# Interface edits in a minibinder against a bacterial DUF2185 protein

The binder covers a surface of a bacterial DUF2185 domain-containing protein where strands present aromatic and aliphatic side chains, with polar loops and acidic residues nearby. It is an 82-residue minibinder that meets this surface through helix 1, the loop before it, and helix 4. Every structure and binding outcome described here is a computational prediction, not a measurement.

Target sequence: MRNKKFPFSDAPNTACFTCCHVLEENKPILYVSYDEDGYWQFLCGGNHKEEDARVVSLVSILNIDETMGDLAELDYGECAEAESITSDWIVSRMNK

Starting binder sequence: NPANSRRNIIAIFFAAISSEEGSRAFRARLQARADELRRKEGDTPRYRRIEELLARADRYIGQRDFRRVLRLFMQIEVLLNQ

The predicted pose of the binder on its target:
């Protein structure tokens, strides 16, 4: 927390996307992407619509799930998926 | 397709604000939230920063530079949610 180095190269107040399922319904984060424009997404494993989008700070994501720091080294255009909170992350390229 | 739906939030949001009508509609919602913040907390540095970012977004909406508008809207969201 205050005594640990922030795991992302982005500033803690960097805006990023999540979904209402993660933020408001406590669904686990199971899809993470770092797109070509440098935007982070931290989403549940389900389907999404426009009204599901939420914007929070990157530090807020770590407060929800500190293990997101393990994905801080995703490169531009990469994503990671997991089947469950105990599954390994599968990293791949984002499709267009 | 579930895989496509998982990956569409950024694209969906950007598409929604990538027109004069869409960006002005979202801007109006941000202004309403900023106004409520001012009513509750007064003229704070946080409120003044939000208003500064809104004014900057107005210029980029006029230029149809919706990528910069997106960045500014996201910064405002973070400030509103502090």
């Amino acid at each position: 927390m205050r005594n640990k180095k922030f795991p992302f190269s982005d500033a803690p107040n960097t805006a990023c996307f999540t979904c209402c399922h993660v933020l408001e319904e406590n669904k686990p984060i199971l899809y993470v992407s770092y797109d070509e424009d440098g935007y982070w997404q931290f989403l549940c494993g389900g389907n999404h619509k426009e009204e599901d989008a939420r914007v929070v700070s990157l530090v807020s994501i770590l407060n929800i799930d500190e293990t997101m720091g393990d994905l801080a080294e995703l490169d531009y255009g990469e994503c990671a998926e997991a089947e469950s909170i105990t599954s390994d992350w599968i990293v791949s390229r984002m499709n267009k | 397709n579930p895989a496509n739906s998982r990956r569409n939030i950024i694209a969906i949001f950007f598409a929604a604000i990538s027109s004069e009508e869409g960006s002005r509609a979202f801007r109006a919602r941000l202004q309403a939230r900023a106004d409520e913040l001012r009513r509750k907390e007064g003229d704070t540095p946080r409120y003044r920063r939000i208003e500064e970012l809104l004014a900057r977004a107005d210029r980029y909406i006029g230029q149809r530079d919706f990528r910069r508008v997106l960045r500014l809207f996201m910064q405002i969201e973070v400030l509103l949610n502090q």

Each round makes one edit to the parent, the best binder so far, and is judged against it.

## Round 1: I9Q

If I9Q were made, binding to the target would probably be compromised. In helix 1, binder I9 rests against target F17, C19, L43, H48, D52 and A53. The glutamine variant cannot be placed reliably, perhaps because an amide is costly to bury in this largely nonpolar pocket. The starting design remains the parent.

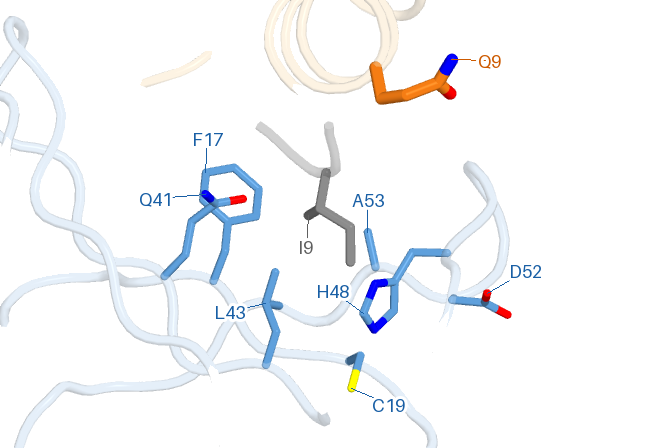
I9Q laid onto the parent's pose, with the old side chain gray, the new one orange, and target residues including F17, L43 and H48 blue. The close-ups each come from a single predicted structure, whose polar contacts are dashed; a bond that most other predictions lack is treated as absent in the text.

## Round 2: R6G

The modelled interface after R6G is plausibly more stable. Binder R6, in the loop, only grazes target L43, G45, G46 and H48, whereas G6 hydrogen bonds to target H48, backbone to backbone. Glycine's flexibility may let the two main chains pair. R6G is carried forward.

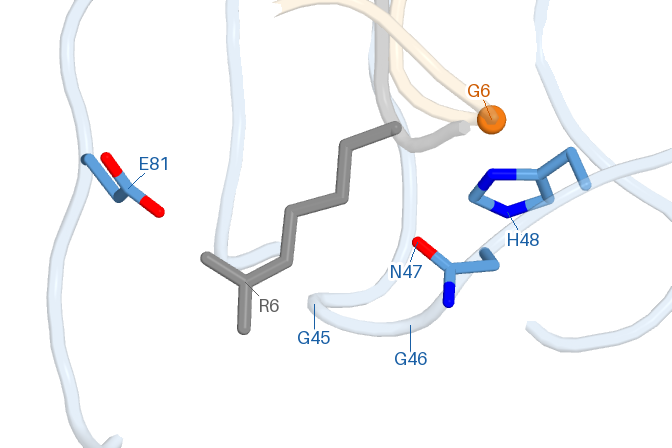
R6G beside target G45, G46, N47 and H48.

## Round 3: F13R

F13R is predicted to be a strongly affinity-enhancing change. Binder F13, in helix 1, lies against target F17. Arginine keeps that contact and adds a salt bridge to target E50, while binder I9 loses touch with target D52. A long aliphatic stem with a charged tip seems to suit this boundary between aromatic and acidic surface. F13R joins the parent.

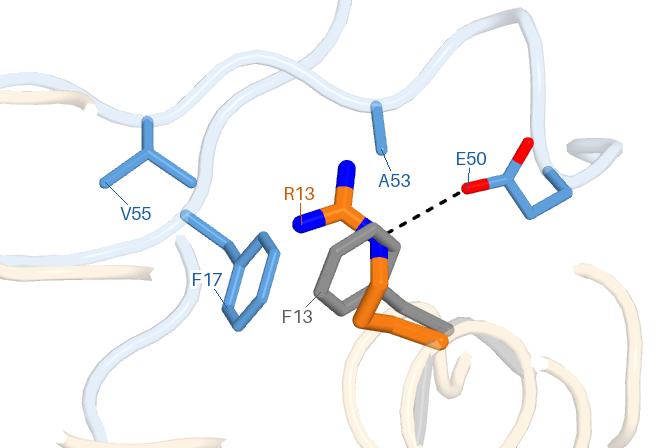
F13R with target F17, E50, A53 and V55.

## Round 4: I9T

I9T is expected to destabilize the complex severely. The parent's I9 contacts target F17, L43, H48 and A53, and its backbone hydrogen bonds to target Q41. Threonine yields no dependable binding mode. It is branched like isoleucine but smaller and polar, so it probably fills the pocket poorly. The edit is dropped.

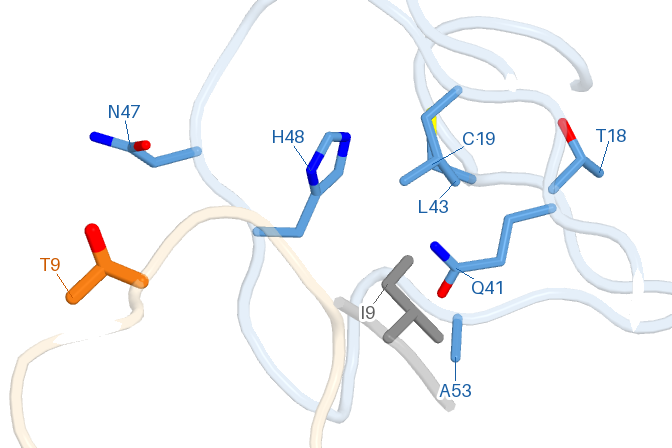
I9T laid onto the parent's pose, near target Q41, L43, H48 and A53.

## Round 5: I9L

Per the model, binding after I9L moves upward relative to the parent. Leucine keeps the same pocket partners and the backbone bond to target Q41, while binder R13 loses its salt bridge to target E50. The contacts do not explain the gain, though leucine's shape may fit more comfortably. I9L is kept.

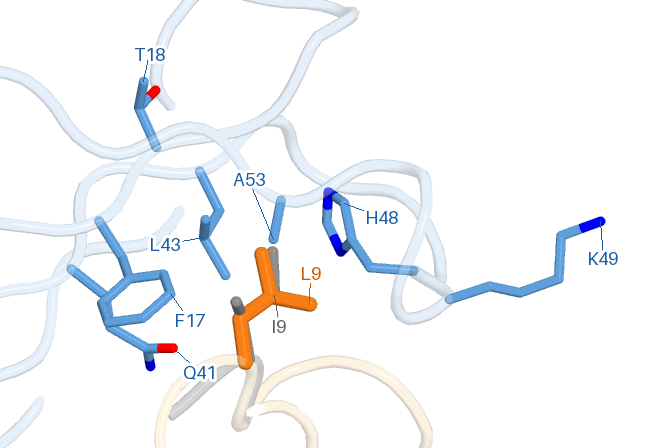
I9L among target F17, L43, H48 and A53.

## Round 6: L9S

The computed effect of L9S on binding is highly detrimental. Binder L9 occupies the pocket around target F17 and L43, but the serine variant finds no convincing placement. A small polar side chain presumably leaves that nonpolar surface uncovered. The parent retains L9.

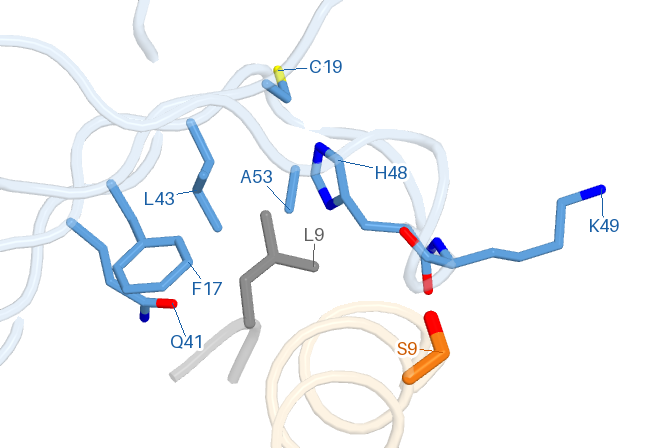
L9S laid onto the parent's pose, near target F17, L43, H48 and A53.

## Round 7: R67K

If R67K were made, predicted binding would be essentially untouched. Binder R67, in helix 4, forms a salt bridge with target D37. Lysine only brushes target D37 and Y39, while binder M74 gains contact with target C16. Either the bridge contributes little or the new packing offsets its loss. R67 stays.

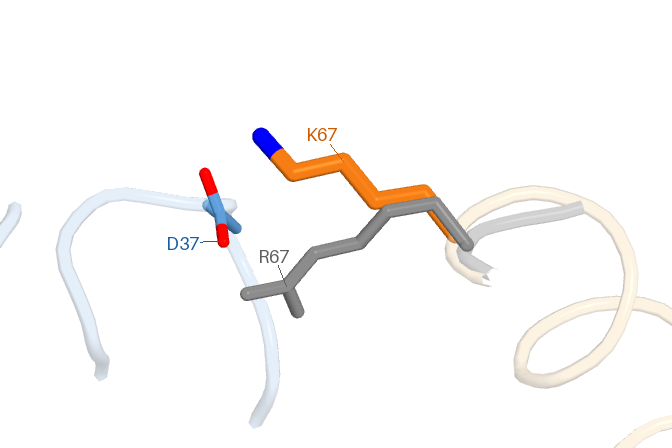
R67K beside target D37.

## Round 8: S5T

The modelled interface after S5T is about as stable as before. Binder S5, in the loop, skims target N47, and threonine skims target H48 instead. Neither is closely engaged, which may be why the extra methyl matters little. The parent is unchanged.

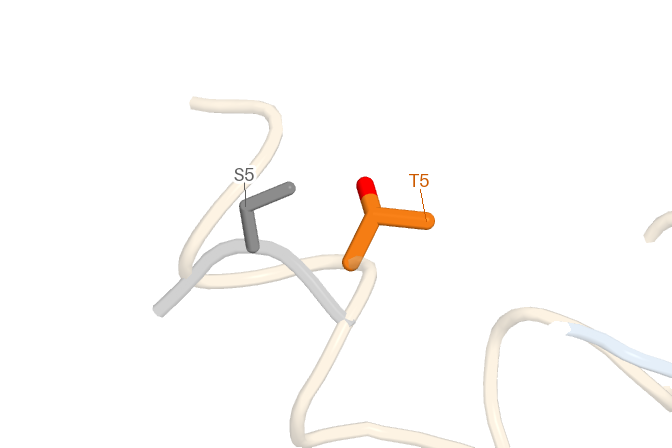
S5T, with no target residue near enough to be drawn.

## Round 9: R13V

R13V is predicted to be an affinity-reducing change. Valine still touches target F17, but binder L9 loses its packing against target F17 and H48. New contacts from binder A16 to target E50 and binder M74 to target C16 apparently do not compensate. The short, branched side chain may alter how helix 1 sits. R13 is retained.

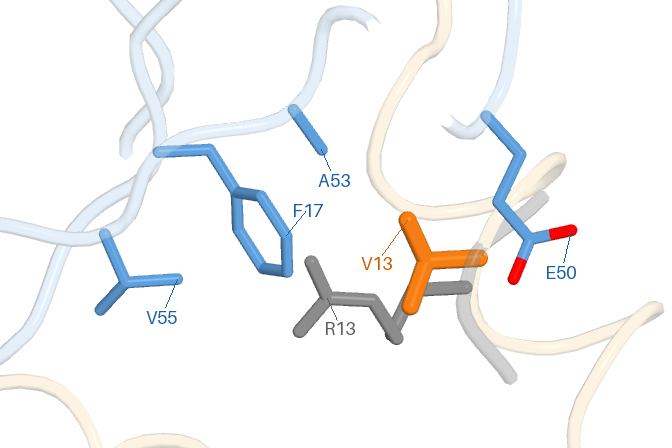
R13V with target F17, E50, A53 and V55.

## Round 10: R7I

R7I is expected to destabilize the complex. Binder R7, in the loop, lies against target Y31, hydrogen bonds to the target G45 backbone and forms a salt bridge with target E81. Isoleucine contacts target Y31, L43 and H48 but makes neither polar link. Hydrogen bonds from binder G6 to target H48 and binder I10 to target Q41 also disappear, suggesting that arginine helps position the whole segment. The edit is dropped.

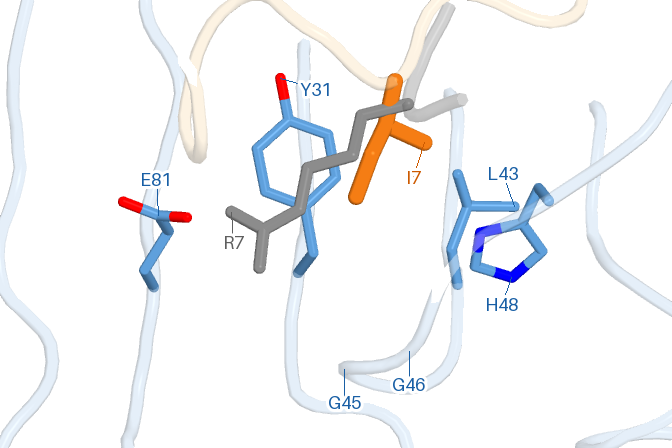
R7I near target Y31, L43, G45, H48 and E81.

## Round 11: A16N

Per the model, binding after A16N moves neither up nor down appreciably. Binder A16, in helix 1, scarcely reaches target E50, whereas asparagine packs against it and adds a hydrogen bond. That bond may merely replace bonds to water. The parent keeps A16.

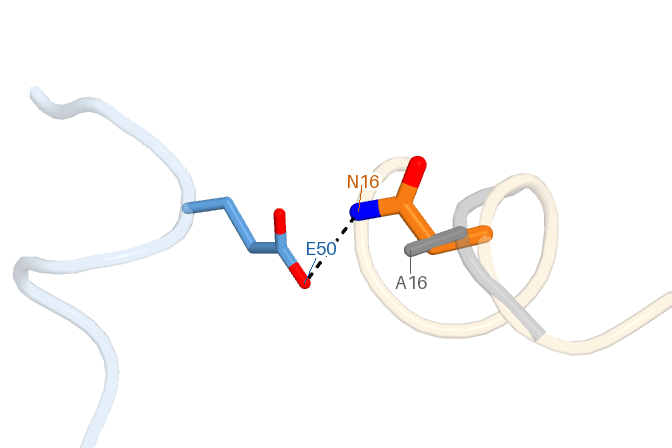
A16N beside target E50.

## Round 12: E77M

The computed effect of E77M on binding is highly detrimental. In helix 4, both side chains touch target V55. Binder V78 loses contact with target S57, while binder I10, R13 and R71 gain interactions with target D35, E50 and D37, respectively. These changes do not account for so large a decline. E77 stays.

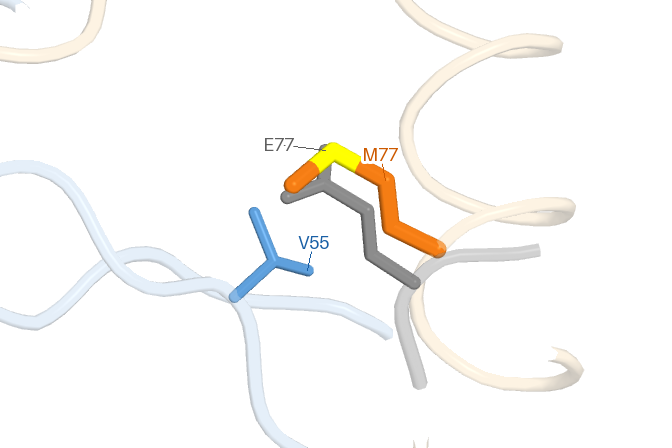
E77M beside target V55.

## Round 13: G6Q

If G6Q were made, binding would be expected to suffer. Glutamine adds packing and a hydrogen bond to target N47 and retains a bond to target H48, but the main-chain pairing that binder G6 makes with H48 is lost. That pairing appears to be worth more than the added contacts. G6 is retained.

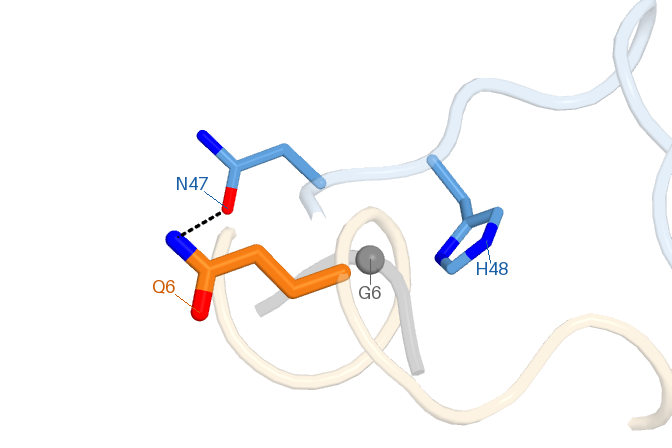
G6Q with target N47 and H48.

## Round 14: N8L

The modelled interface after N8L is plausibly less stable. Either residue at this loop position makes only glancing contact with target Q41 and M94, and binder R13 regains its salt bridge to target E50. The contacts leave the decline unexplained, though asparagine may better support the turn into helix 1. The parent is unchanged.

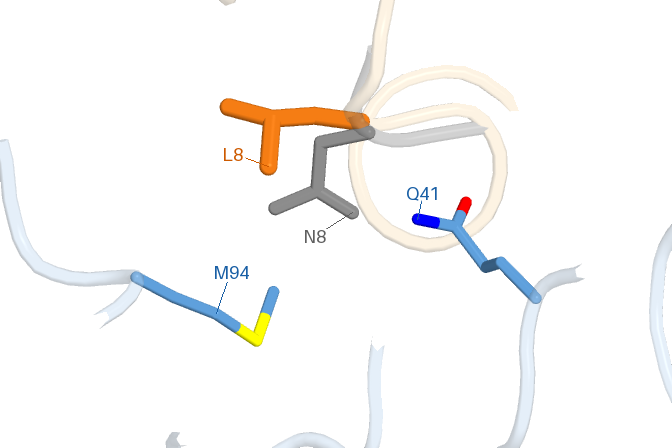
N8L near target Q41 and M94.

## Round 15: L9D

L9D is predicted to be a sharply affinity-reducing change. Binder L9 nestles against target F17, L43, H48 and A53, whereas the aspartate variant has no reliable docked arrangement. Burying a negative charge there is likely to be costly. The edit is dropped.

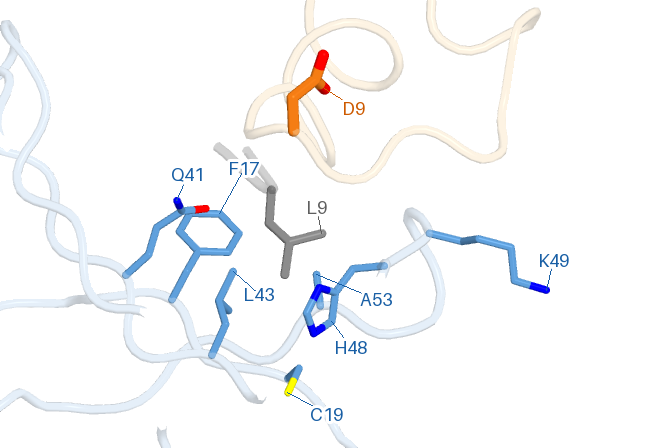
L9D laid onto the parent's pose, near target F17, L43, H48 and A53.

## Round 16: V78A

V78A is expected to stabilize the complex. Binder V78, in helix 4, contacts target A15, V55, V56 and S57. Alanine keeps only A15 and V56 of these, but binder E77 gains a hydrogen bond to the target V55 backbone. The smaller side chain may let the helix settle closer to the strand. V78A is kept.

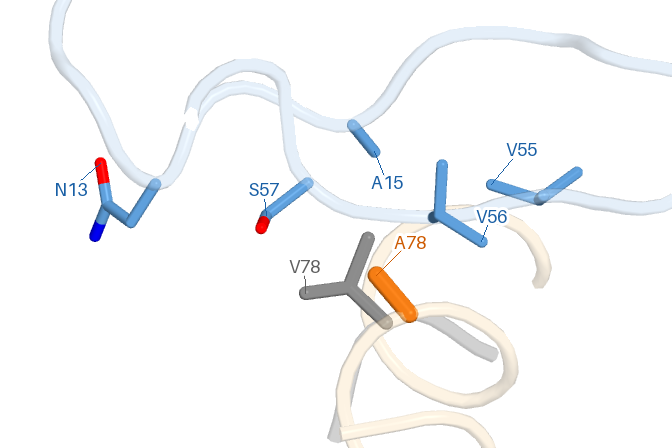
V78A with target A15, V55, V56 and S57.

## The final design and what the target favors

The best design overall carries R6G+I9L+F13R+V78A. It has a confidently modelled interface and is predicted to bind far better than the start.

Final binder sequence: NPANSGRNLIAIRFAAISSEEGSRAFRARLQARADELRRKEGDTPRYRRIEELLARADRYIGQRDFRRVLRLFMQIEALLNQ

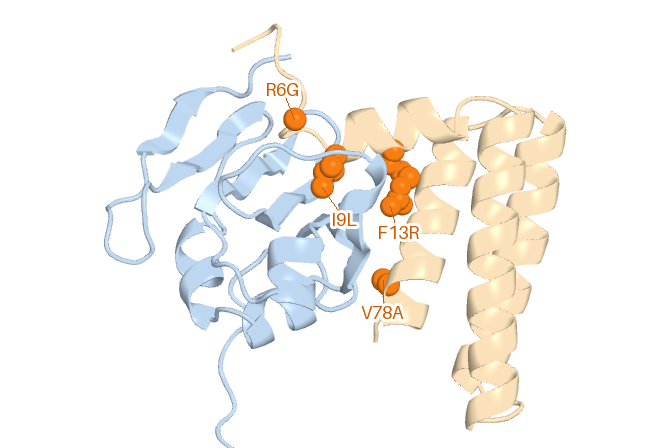
The final complex, with the target pale blue, the binder pale orange, and side chains that differ from the start as orange spheres.

In helix 1, the predictions favor a nonpolar anchor at binder position 9, with leucine ahead of isoleucine, in the pocket formed by target F17, L43, H48 and A53. Position 13 favors arginine over phenylalanine or valine, although its salt bridge to target E50 is absent from the final model. In the preceding loop, the favored residues are glycine at 6, pairing with the target H48 backbone, arginine at 7, reaching target G45 and E81, and asparagine at 8.

In helix 4, the predictions favor glutamate at 77 and a small side chain at 78, beside target V55 and V56. Position 67 tolerates arginine or lysine. Binder I10 and M74 cover target F17 and Y39, and binder R71 and N81 hydrogen bond to target Y39 and V55, respectively, but no edit tests these positions.

The predictions argue against polar or charged residues at binder position 9, long side chains at 6, and the hydrophobic replacements tried at 7, 8 and 77. Extra contacts alone are a poor guide: at positions 6 and 78, the favored residue is the smaller one, and each comes with a new hydrogen bond to the target's backbone.